A nanobody against a STAS domain-containing protein from Planctomycetaceae

Target sequence, possibly a single domain of the protein: MYSCNKQGAISIIEGTDALALDYLEEIGGLFDECLNSGQPKIVFSFKNTPLVDSAGLEWLLDALEKCLISGGNLKLAAPNPLCEDILRITGFLSRFEVYPDTLSAVGSYTR

Starting nanobody sequence: DVQLQASGGGSVQAGGSLRLSCVASQNLSRFDTLGWYRQVPGSQRERVALINGDRAKSAGSVEGRFTISRDNAKNSIYLQMNNLKPEDSAVYYCRAFNFIIYWGQGTQVTVSS

Computed backbone of the complex, before any changes:
Amino acid sequence: MYSCNKQGAISIIEGTDALALDYLEEIGGLFDECLNSGQPKIVFSFKNTPLVDSAGLEWLLDALEKCLISGGNLKLAAPNPLCEDILRITGFLSRFEVYPDTLSAVGSYTR
Amino acid sequence: DVQLQASGGGSVQAGGSLRLSCVASQNLSRFDTLGWYRQVPGSQRERVALINGDRAKSAGSVEGRFTISRDNAKNSIYLQMNNLKPEDSAVYYCRAFNFIIYWGQGTQVTVSS
């Protein structure tokens, strides 16, 4: 299960299910709503996300591109050790801004 | 380098079927995800189907009508499109992913009512 919450102009997507094939339609729907709110400032929080698979990683790249095209960004927060290792091994740590917690990621959008 | 060549587009009446094909220049087993995307003018590309590992999934908008498949011996990816509707009209693209994204050329599908 995933949800999108706002903190000022910043949208925070988080959930308790894996960032993986079976959940991408739900996550994508929430994400698309955030895109439709202007210049997107989005955080995907891994706080309660137990795992990411290759379909989830592919989705993150597509989501990042959509944000960048609209003049915004997609930042990642709070990966558990397994998810962080996956992001490191796949080279995703150099592709995204990744923060140890959700508040740090949200704070990064301030001047 | 990876090359993907899509074909099989064309014009069809609503309710009809088409089968798209995409030939890869390399063994399909090197990719984690294989997929089909579509784009209407003025919109971003949207995913319509993918294979991840041994699992195939179609987007909700085409669920039950479109099926993605592959033939590793022919290095080919297919999209079987049944019960086509005018809103399915788009340029269709195949794609492969191994943490790098590789796009095929588009093939036009036009569905007339």
């Amino acid at each position: 299960m995933y949800s999108c919450n706002k903190q000022g102009a910043i949208s925070i997507i988080e959930g308790t299910d894996a960032l993986a094939l079976d959940y991408l339609e739900e996550i994508g729907g929430l994400f698309d709503e955030c895109l439709n709110s202007g210049q997107p400032k989005i955080v995907f929080s891994f706080k309660n996300t137990p795992l990411v698979d290759s379909a989830g990683l592919e989705w993150l790249l597509d989501a990042l591109e959509k944000c960048l095209i609209s003049g915004g960004n997609l930042k990642l927060a709070a990966p558990n050790p397994l998810c962080e290792d996956i992001l490191r091994i796949t080279g995703f740590l150099s592709r995204f801004e990744v923060y140890p917690d959700t508040l740090s990621a949200v704070g990064s959008y301030t001047r | 380098d990876v090359q993907l060549q899509a074909s099989g587009g064309g014009s069809v009446q609503a309710g009809g079927s088409l089968r798209l094909s995409c030939v890869a220049s390399q063994n399909l087993s090197r990719f984690d995800t294989l997929g089909w995307y579509r784009q209407v003018p003025g919109s971003q590309r949207e995913r319509v189907a993918l294979i991840n590992g041994d699992r195939a999934k179609s987007a909700g908008s085409v669920e039950g009508r479109f099926t993605i498949s592959r033939d590793n011996a022919k290095n080919s990816i297919y999209l079987q499109m049944n019960n086509l509707k005018p809103e399915d009209s788009a340029v269709y693209y195949c794609r492969a992913f191994n943490f790098i994204i590789y796009w095929g050329q588009g093939t036009q599908v036009t569905v007339s009512s």

The site on the target was mostly helical, with the acidic Asp22, Glu25, Glu58 and Asp62 set among Leu21, Ser54, Ala55, Leu57 and Leu61. The nanobody's CDR1 met Ser54 and Glu58, its CDR2 gathered around Leu21, and its CDR3 covered Leu57 and Leu61 and formed salt bridges with Glu58 and Asp62. Residues are numbered sequentially along each chain, not by an antibody scheme.

Each trial altered the working design, the best found up to that point. The structures and binding effects described here, however plausible, were computed and not measured.

Trial 1, p.Thr33Val + p.Asn52Met + p.Lys57Tyr + p.Phe97His, was predicted to be strongly destabilizing for binding. In the starting binder, Thr33, Asn52 and Lys57 had hydrogen-bonded to the target's Glu58, Ser54 and Asp22 backbone, respectively, while Phe97 lay against target Ser54, Leu57, Glu58 and Leu61. The variant could not be placed reliably, and no single edit could be blamed.

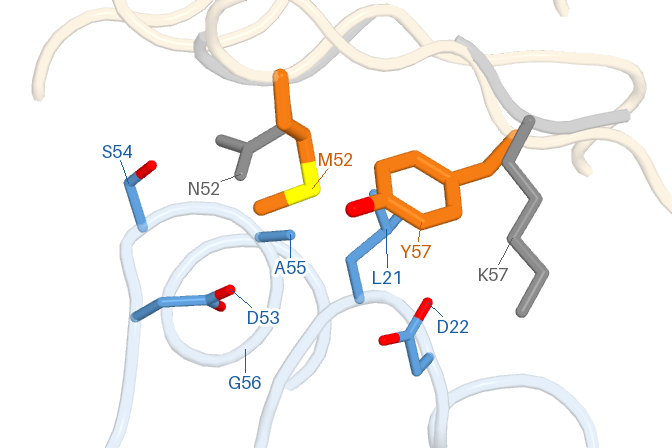
Edits p.Asn52Met + p.Lys57Tyr overlaid on the earlier pose near target Leu21, Asp22 and Ser54, with old side chains gray, new ones orange and target residues blue. These views use one predicted model apiece and draw its polar contacts as dashes; the text follows the consensus of the predictions, so the two can differ.

Where trial 2 made p.Ser29Phe + p.Asp32Gly + p.Asn52Asp + p.Phe99Gly, predicted affinity was roughly preserved, and the starting design stayed. Binder Asp52 brought a negative charge close to target Asp53. Binder Gly99 gave up the ring's contacts with target Leu57 and Thr90, but its backbone hydrogen-bonded to target Arg95. Gains and losses may have cancelled.

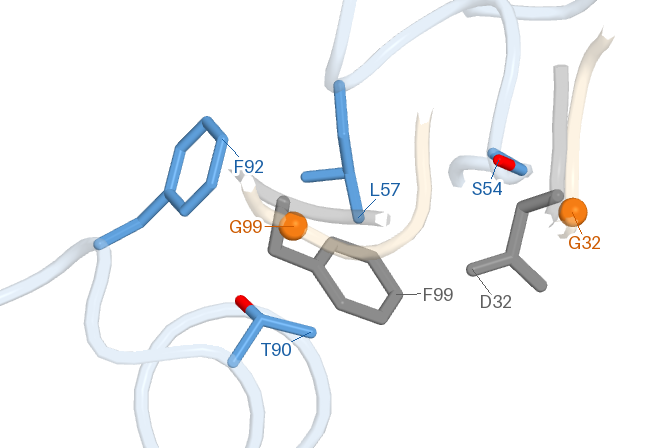
Edits p.Phe99Gly + p.Asp32Gly with target Ser54, Leu57, Thr90 and Phe92.

In trial 3, p.Phe99Ser gave stronger predicted binding than the working design and was carried forward. This CDR3 position again exchanged contact with target Leu57 and Thr90 for a backbone hydrogen bond to target Arg95. The interface also shifted: binder Thr33 and Leu50 settled against target Ala55, while binder Asn52 lost its bond to target Ser54. A smaller side chain may have let the loops seat better, outweighing the lost hydrophobic contact.

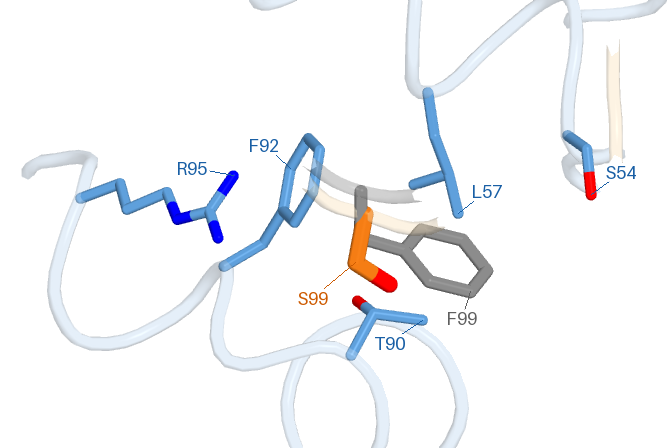
Edit p.Phe99Ser with target Leu57, Thr90, Phe92 and Arg95.

Trial 4, p.Arg55Asn, was computed to be about neutral for binding and was not kept. Arg55 in CDR2 had formed a salt bridge with target Asp22, whereas asparagine only grazed target Leu21. The bridge apparently added little, as often happens when water competes for both charges.

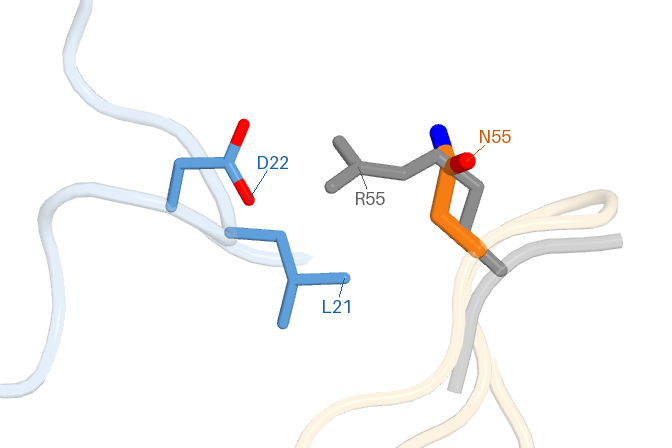
Edit p.Arg55Asn with target Leu21 and Asp22.

With p.Asp32Glu + p.Thr33Ser + p.Asn52Asp + p.Arg55Asn in trial 5, predicted affinity fell sharply. Binder Thr33 had rested on target Ser54 and Ala55, and binder Asn52 had hydrogen-bonded to target Asp53. No dependable pose emerged, but adding an acid and removing a base plausibly made CDR2 a poor partner for this acidic surface.

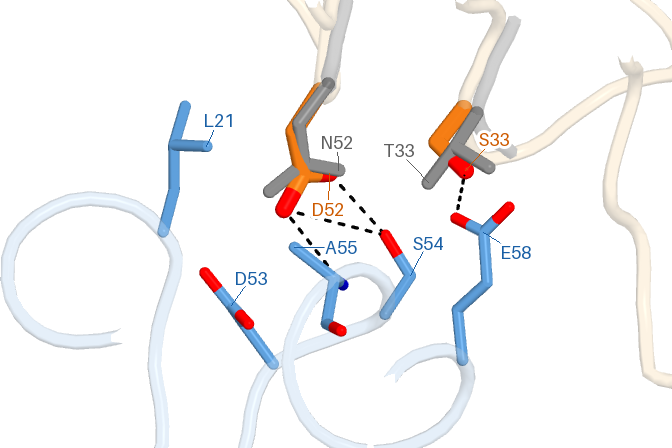
Edits p.Asn52Asp + p.Thr33Ser with target Asp53, Ser54, Ala55 and Glu58.

Against the working design, p.Arg95Tyr in trial 6 was predicted to bind far more weakly. The binder's own Arg95, in CDR3, had formed salt bridges with target Glu58 and Asp62, a helical turn apart. With tyrosine there, the binding mode became uncertain. This lone edit suggested that the paired acids needed a positive partner, a role that a neutral ring could not fill.

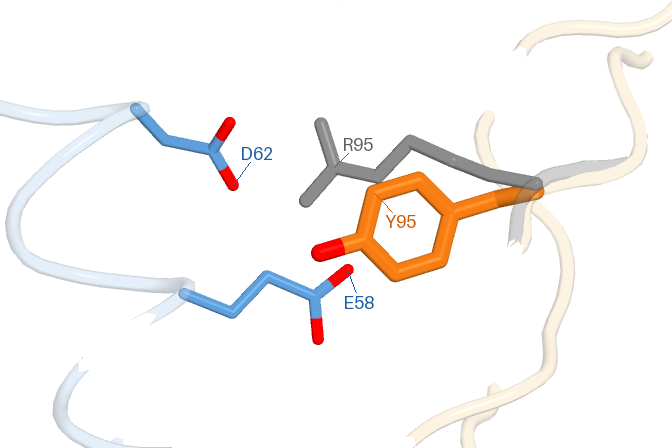
Edit p.Arg95Tyr overlaid on the earlier pose beside target Glu58 and Asp62.

For trial 7, p.Asp32Asn + p.Asn52Val + p.Arg55Lys + p.Ala59Arg, the predicted effect on binding was destabilizing. Binder Lys55 kept the bridge to target Asp22, and binder Val52 touched target Leu21 and Ala55 but lacked the hydrogen bond to Asp53. The binder's unedited Thr33 switched its hydrogen bond from target Glu58 to Ser54 and lost contact with Ala55, a rearrangement that may have contributed.

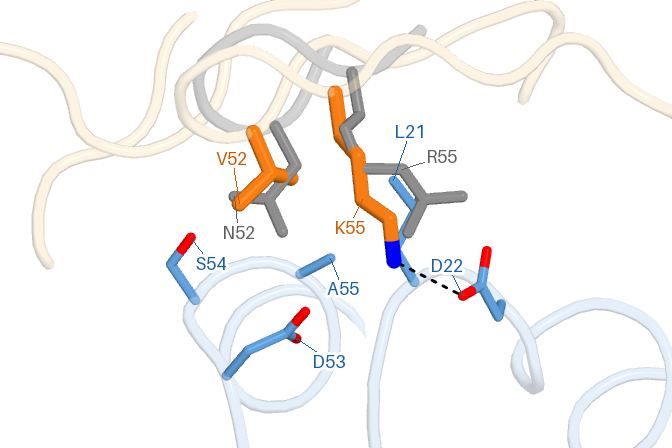
Edits p.Asn52Val + p.Arg55Lys with target Leu21, Asp22, Asp53 and Ala55.

Where trial 8 made p.Asp32Asn + p.Thr33Tyr + p.Ser99Thr + p.Ile100Leu, modelled affinity dropped steeply. Binder Thr33 had fitted against target Ser54, Ala55 and Glu58, in a space probably too tight for tyrosine. With several edits and no trustworthy structure, crowding remained an inference.

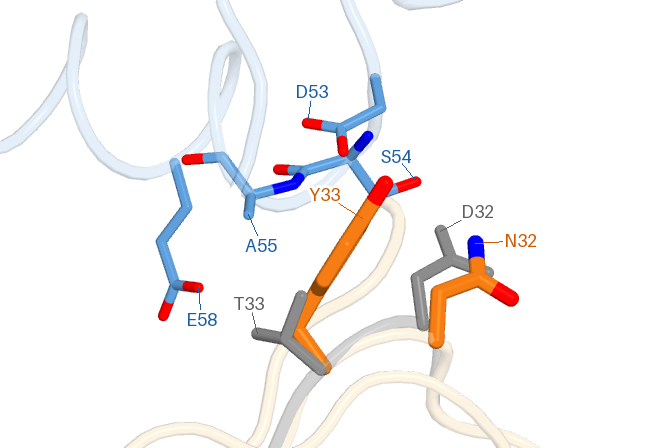
Edits p.Thr33Tyr + p.Asp32Asn overlaid on the earlier pose near target Ser54, Ala55 and Glu58.

Trial 9, p.Thr33Leu, gave much weaker predicted binding than the working design. Leucine at this CDR1 position still touched target Ser54, Ala55 and Glu58, but had no hydroxyl to offer the glutamate. Binder Leu50 and Asn52 also lost contact with target Ala55. The larger side chain seemed both to forfeit a hydrogen bond and to hold its neighbours off the helix.

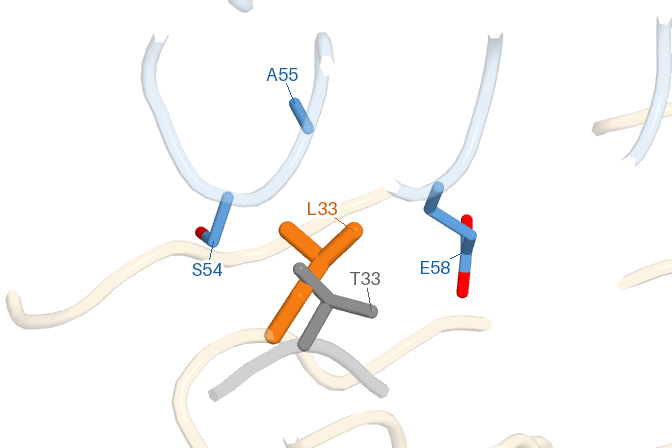
Edit p.Thr33Leu with target Ser54, Ala55 and Glu58.

Trial 10, p.Ser99Gly, was predicted to be essentially neutral for binding, so serine stayed. The hydrogen bond to target Arg95 came from the binder's backbone and survived, which implied that the serine side chain itself contributed little.

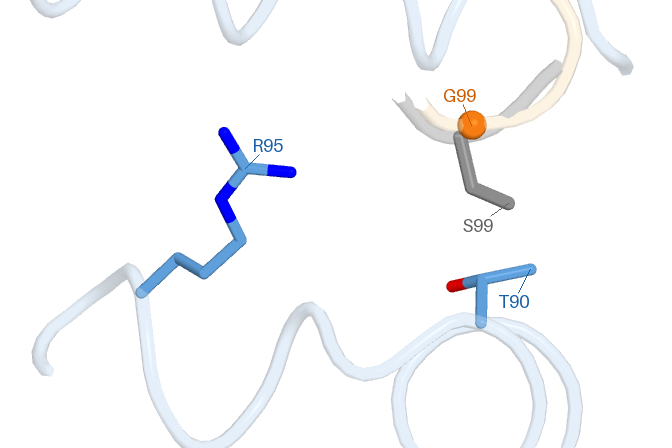
Edit p.Ser99Gly with target Thr90 and Arg95.

With p.Asp32Tyr + p.Leu50His + p.Arg55Lys + p.Phe97Asn in trial 11, expected affinity fell a long way. Binder Leu50 had covered target Leu21 and Ala55, and binder Phe97 had covered target Leu57, Glu58 and Leu61. Polar replacements probably suited these largely nonpolar contacts poorly, although the modelled complex was too uncertain to show it.

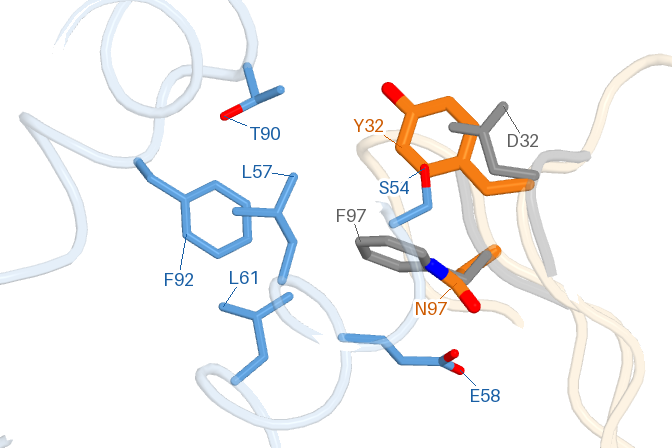
Edits p.Asp32Tyr + p.Phe97Asn overlaid on the earlier pose near target Ser54, Leu57 and Leu61.

In trial 12, p.Asn52Trp + p.Lys57Asn + p.Phe97Trp + p.Ser99Gln was computed to bind far more weakly than the working design. No clear binding mode was found. The tryptophans may have been too large for the places beside target Ala55 and Leu57, and the shorter residue at binder position 57 may have failed to reach the target's Asp22 backbone.

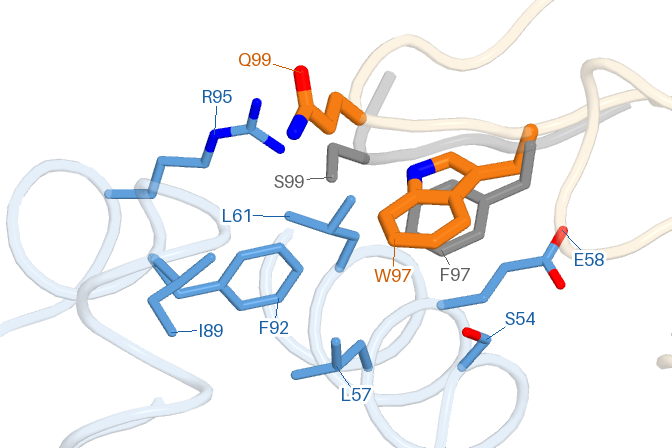
Edits p.Phe97Trp + p.Ser99Gln overlaid on the earlier pose near target Leu57, Leu61, Phe92 and Arg95.

Trial 13, p.Asp32Ile + p.Phe97Lys + p.Ser99Gly + p.Ile101Thr, was predicted to be severely destabilizing for binding. Its contacts could not be assigned. Glycine 99 had been harmless alone, so suspicion fell on the other edits, particularly the loss of binder Phe97 and Ile101, both hydrophobic partners of target Leu61.

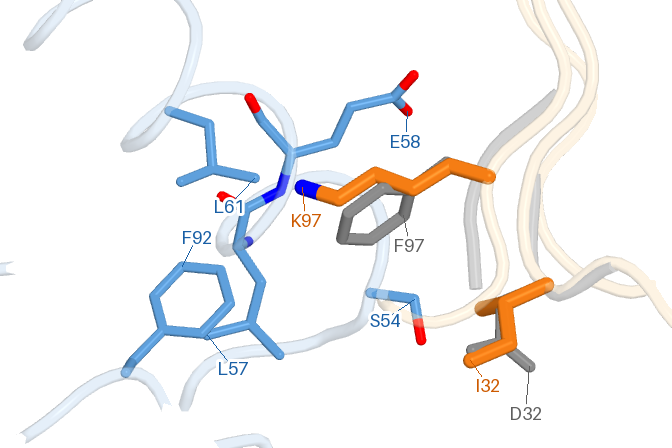
Edits p.Phe97Lys + p.Asp32Ile overlaid on the earlier pose near target Ser54, Leu57, Glu58 and Leu61.

Where trial 14 made p.Arg30Ser + p.Asn52Leu + p.Ala56Ser + p.Ser99Gly, predicted affinity climbed, and all four edits entered the working design. Binder Leu52 replaced a hydrogen bond to target Asp53 with packing against Leu21 and Asp53, and binder Arg55 now leaned on target Leu21 too. Binder positions 30 and 56 made no lasting contact, and Gly99 kept the backbone bond. Better burial of target Leu21 was a likely explanation, though the leucine edit was not tested alone.

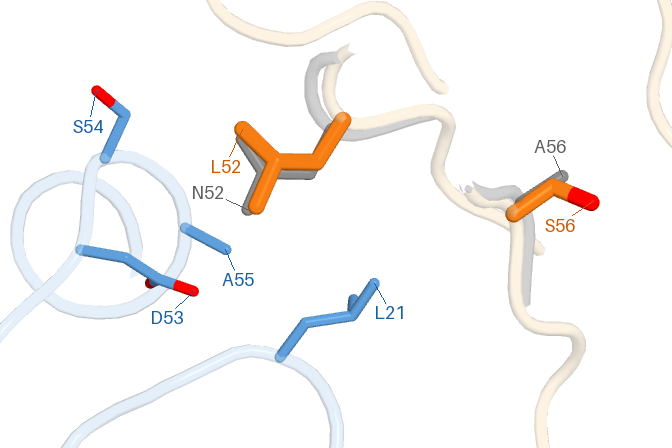
Edits p.Asn52Leu + p.Ala56Ser with target Leu21, Asp53, Ser54 and Ala55.

Against this new working design, p.Leu52Val + p.Arg55Met + p.Ser58Thr + p.Phe97Lys in trial 15 gave far weaker predicted binding. Like every earlier variant lacking binder Phe97, it had no reliable placement. A charged amine probably could not replace the ring against target Leu57 and Leu61, even with Glu58 nearby, but the CDR2 edits may have shared the blame.

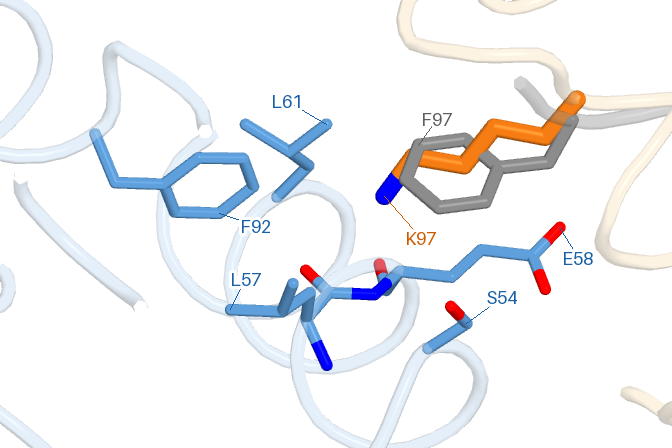
Edit p.Phe97Lys overlaid on the earlier pose near target Leu57, Glu58 and Leu61.

Trial 16, p.Ser30Ile + p.Leu52Asn + p.Ser56Thr + p.Ser58Pro, was modelled as destabilizing for binding. The binder's restored Asn52 touched target Leu21 and Ala55 but not Asp53, and Pro58 lost a glancing contact with target Glu25. The result fitted a preference for leucine at binder position 52, although proline could also have strained CDR2.

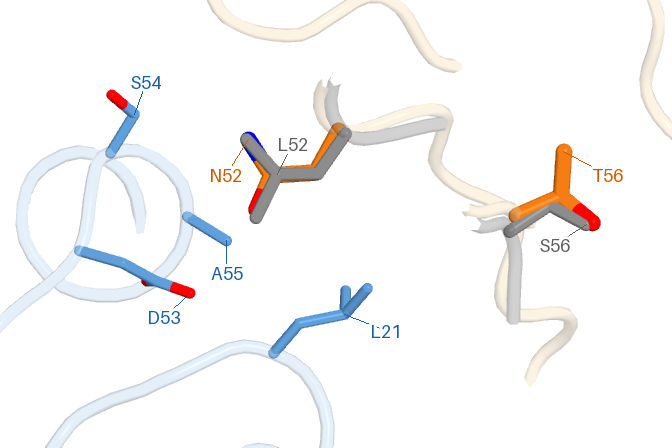
Edits p.Leu52Asn + p.Ser56Thr with target Leu21, Asp53 and Ala55.

With p.Ser30Tyr + p.Leu52Asp + p.Ser56Thr + p.Gly99Phe in trial 17, predicted affinity plunged. Binder Asp52 hydrogen-bonded to the target's Ala55 backbone but sat near the like charge of Asp53. Binder Phe99 regained target Leu57 and Thr90 while keeping the backbone bond to target Arg95, and binder Thr33 lost contact with target Ala55. Asp52 had been tolerated alongside Gly99 in trial 2, so repulsion, lost leucine packing and renewed bulk may have acted together here.

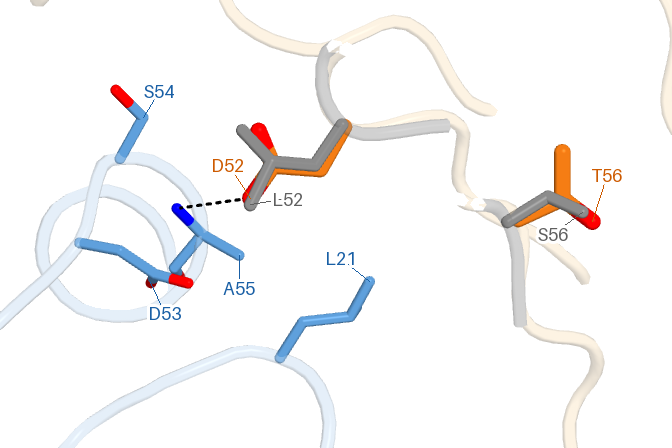
Edits p.Leu52Asp + p.Ser56Thr with target Leu21, Asp53, Ser54 and Ala55.

In trial 18, p.Thr33Ser + p.Leu52Met + p.Arg95Lys + p.Gly99Ala was predicted to bind much more weakly than the working design. The contacts did not explain so large a loss. Binder Lys95 still bridged target Glu58 and Asp62, binder Tyr37 gained hydrogen bonds to both, and the binder's Met52 packed broadly while Ala99 kept its backbone bond. Binder Ser33 held target Glu58 but no longer rested on Ser54 and Ala55. Threonine's methyl or arginine's broad guanidinium group may have mattered.

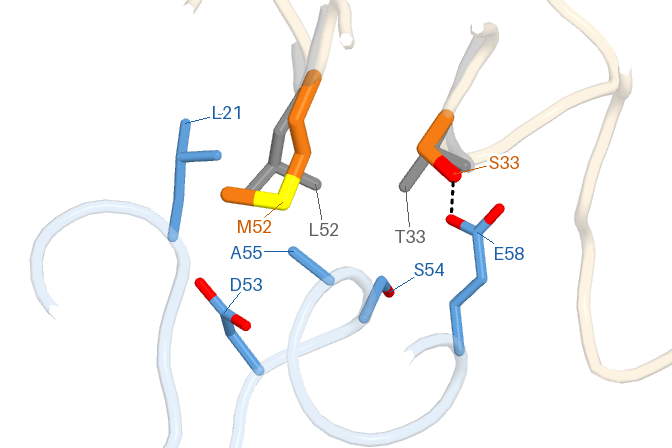
Edits p.Leu52Met + p.Thr33Ser with target Leu21, Ser54, Ala55 and Glu58.

The best design overall came from trial 14, building on trial 3. It differed from the starting nanobody by p.Arg30Ser + p.Asn52Leu + p.Ala56Ser + p.Phe99Gly and was predicted to bind far better.

Final sequence: DVQLQASGGGSVQAGGSLRLSCVASQNLSSFDTLGWYRQVPGSQRERVALILGDRSKSAGSVEGRFTISRDNAKNSIYLQMNNLKPEDSAVYYCRAFNGIIYWGQGTQVTVSS

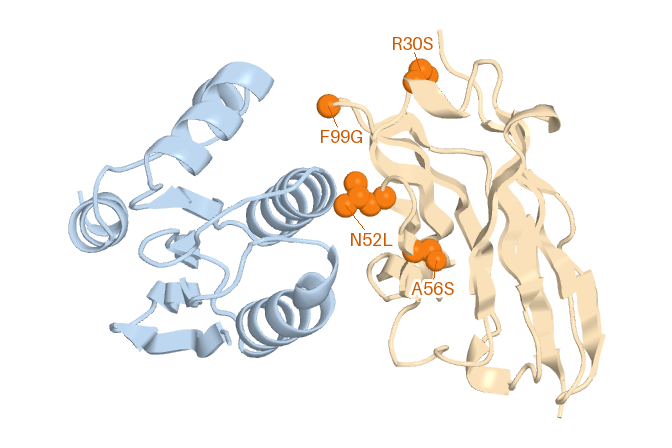
The whole final complex, with the target pale blue, the binder pale orange and side chains that differ from the start as orange spheres.

The predictions favored a binder anchored on the target helix around Glu58. At binder position 95 they favored arginine, paired with target Glu58 and Asp62, and at position 33 threonine, compact enough to sit on target Ser54 and Ala55 while bonding to Glu58. Single edits supported both. They also favored phenylalanine at 97 over target Leu57 and Leu61, and leucine at 52 against target Leu21, though that evidence came only from combined edits, as did the case for keeping binder Leu50, Lys57 and Ile101.

Binder position 99 did best with serine or glycine, meeting target Arg95 through its backbone, while the salt bridge from binder Arg55 appeared dispensable. The predictions weighed against bulk at binder positions 33 and 99, loss of the positive charge at 95 and, less certainly, polar residues at 97 or an acid at 52 facing target Asp53.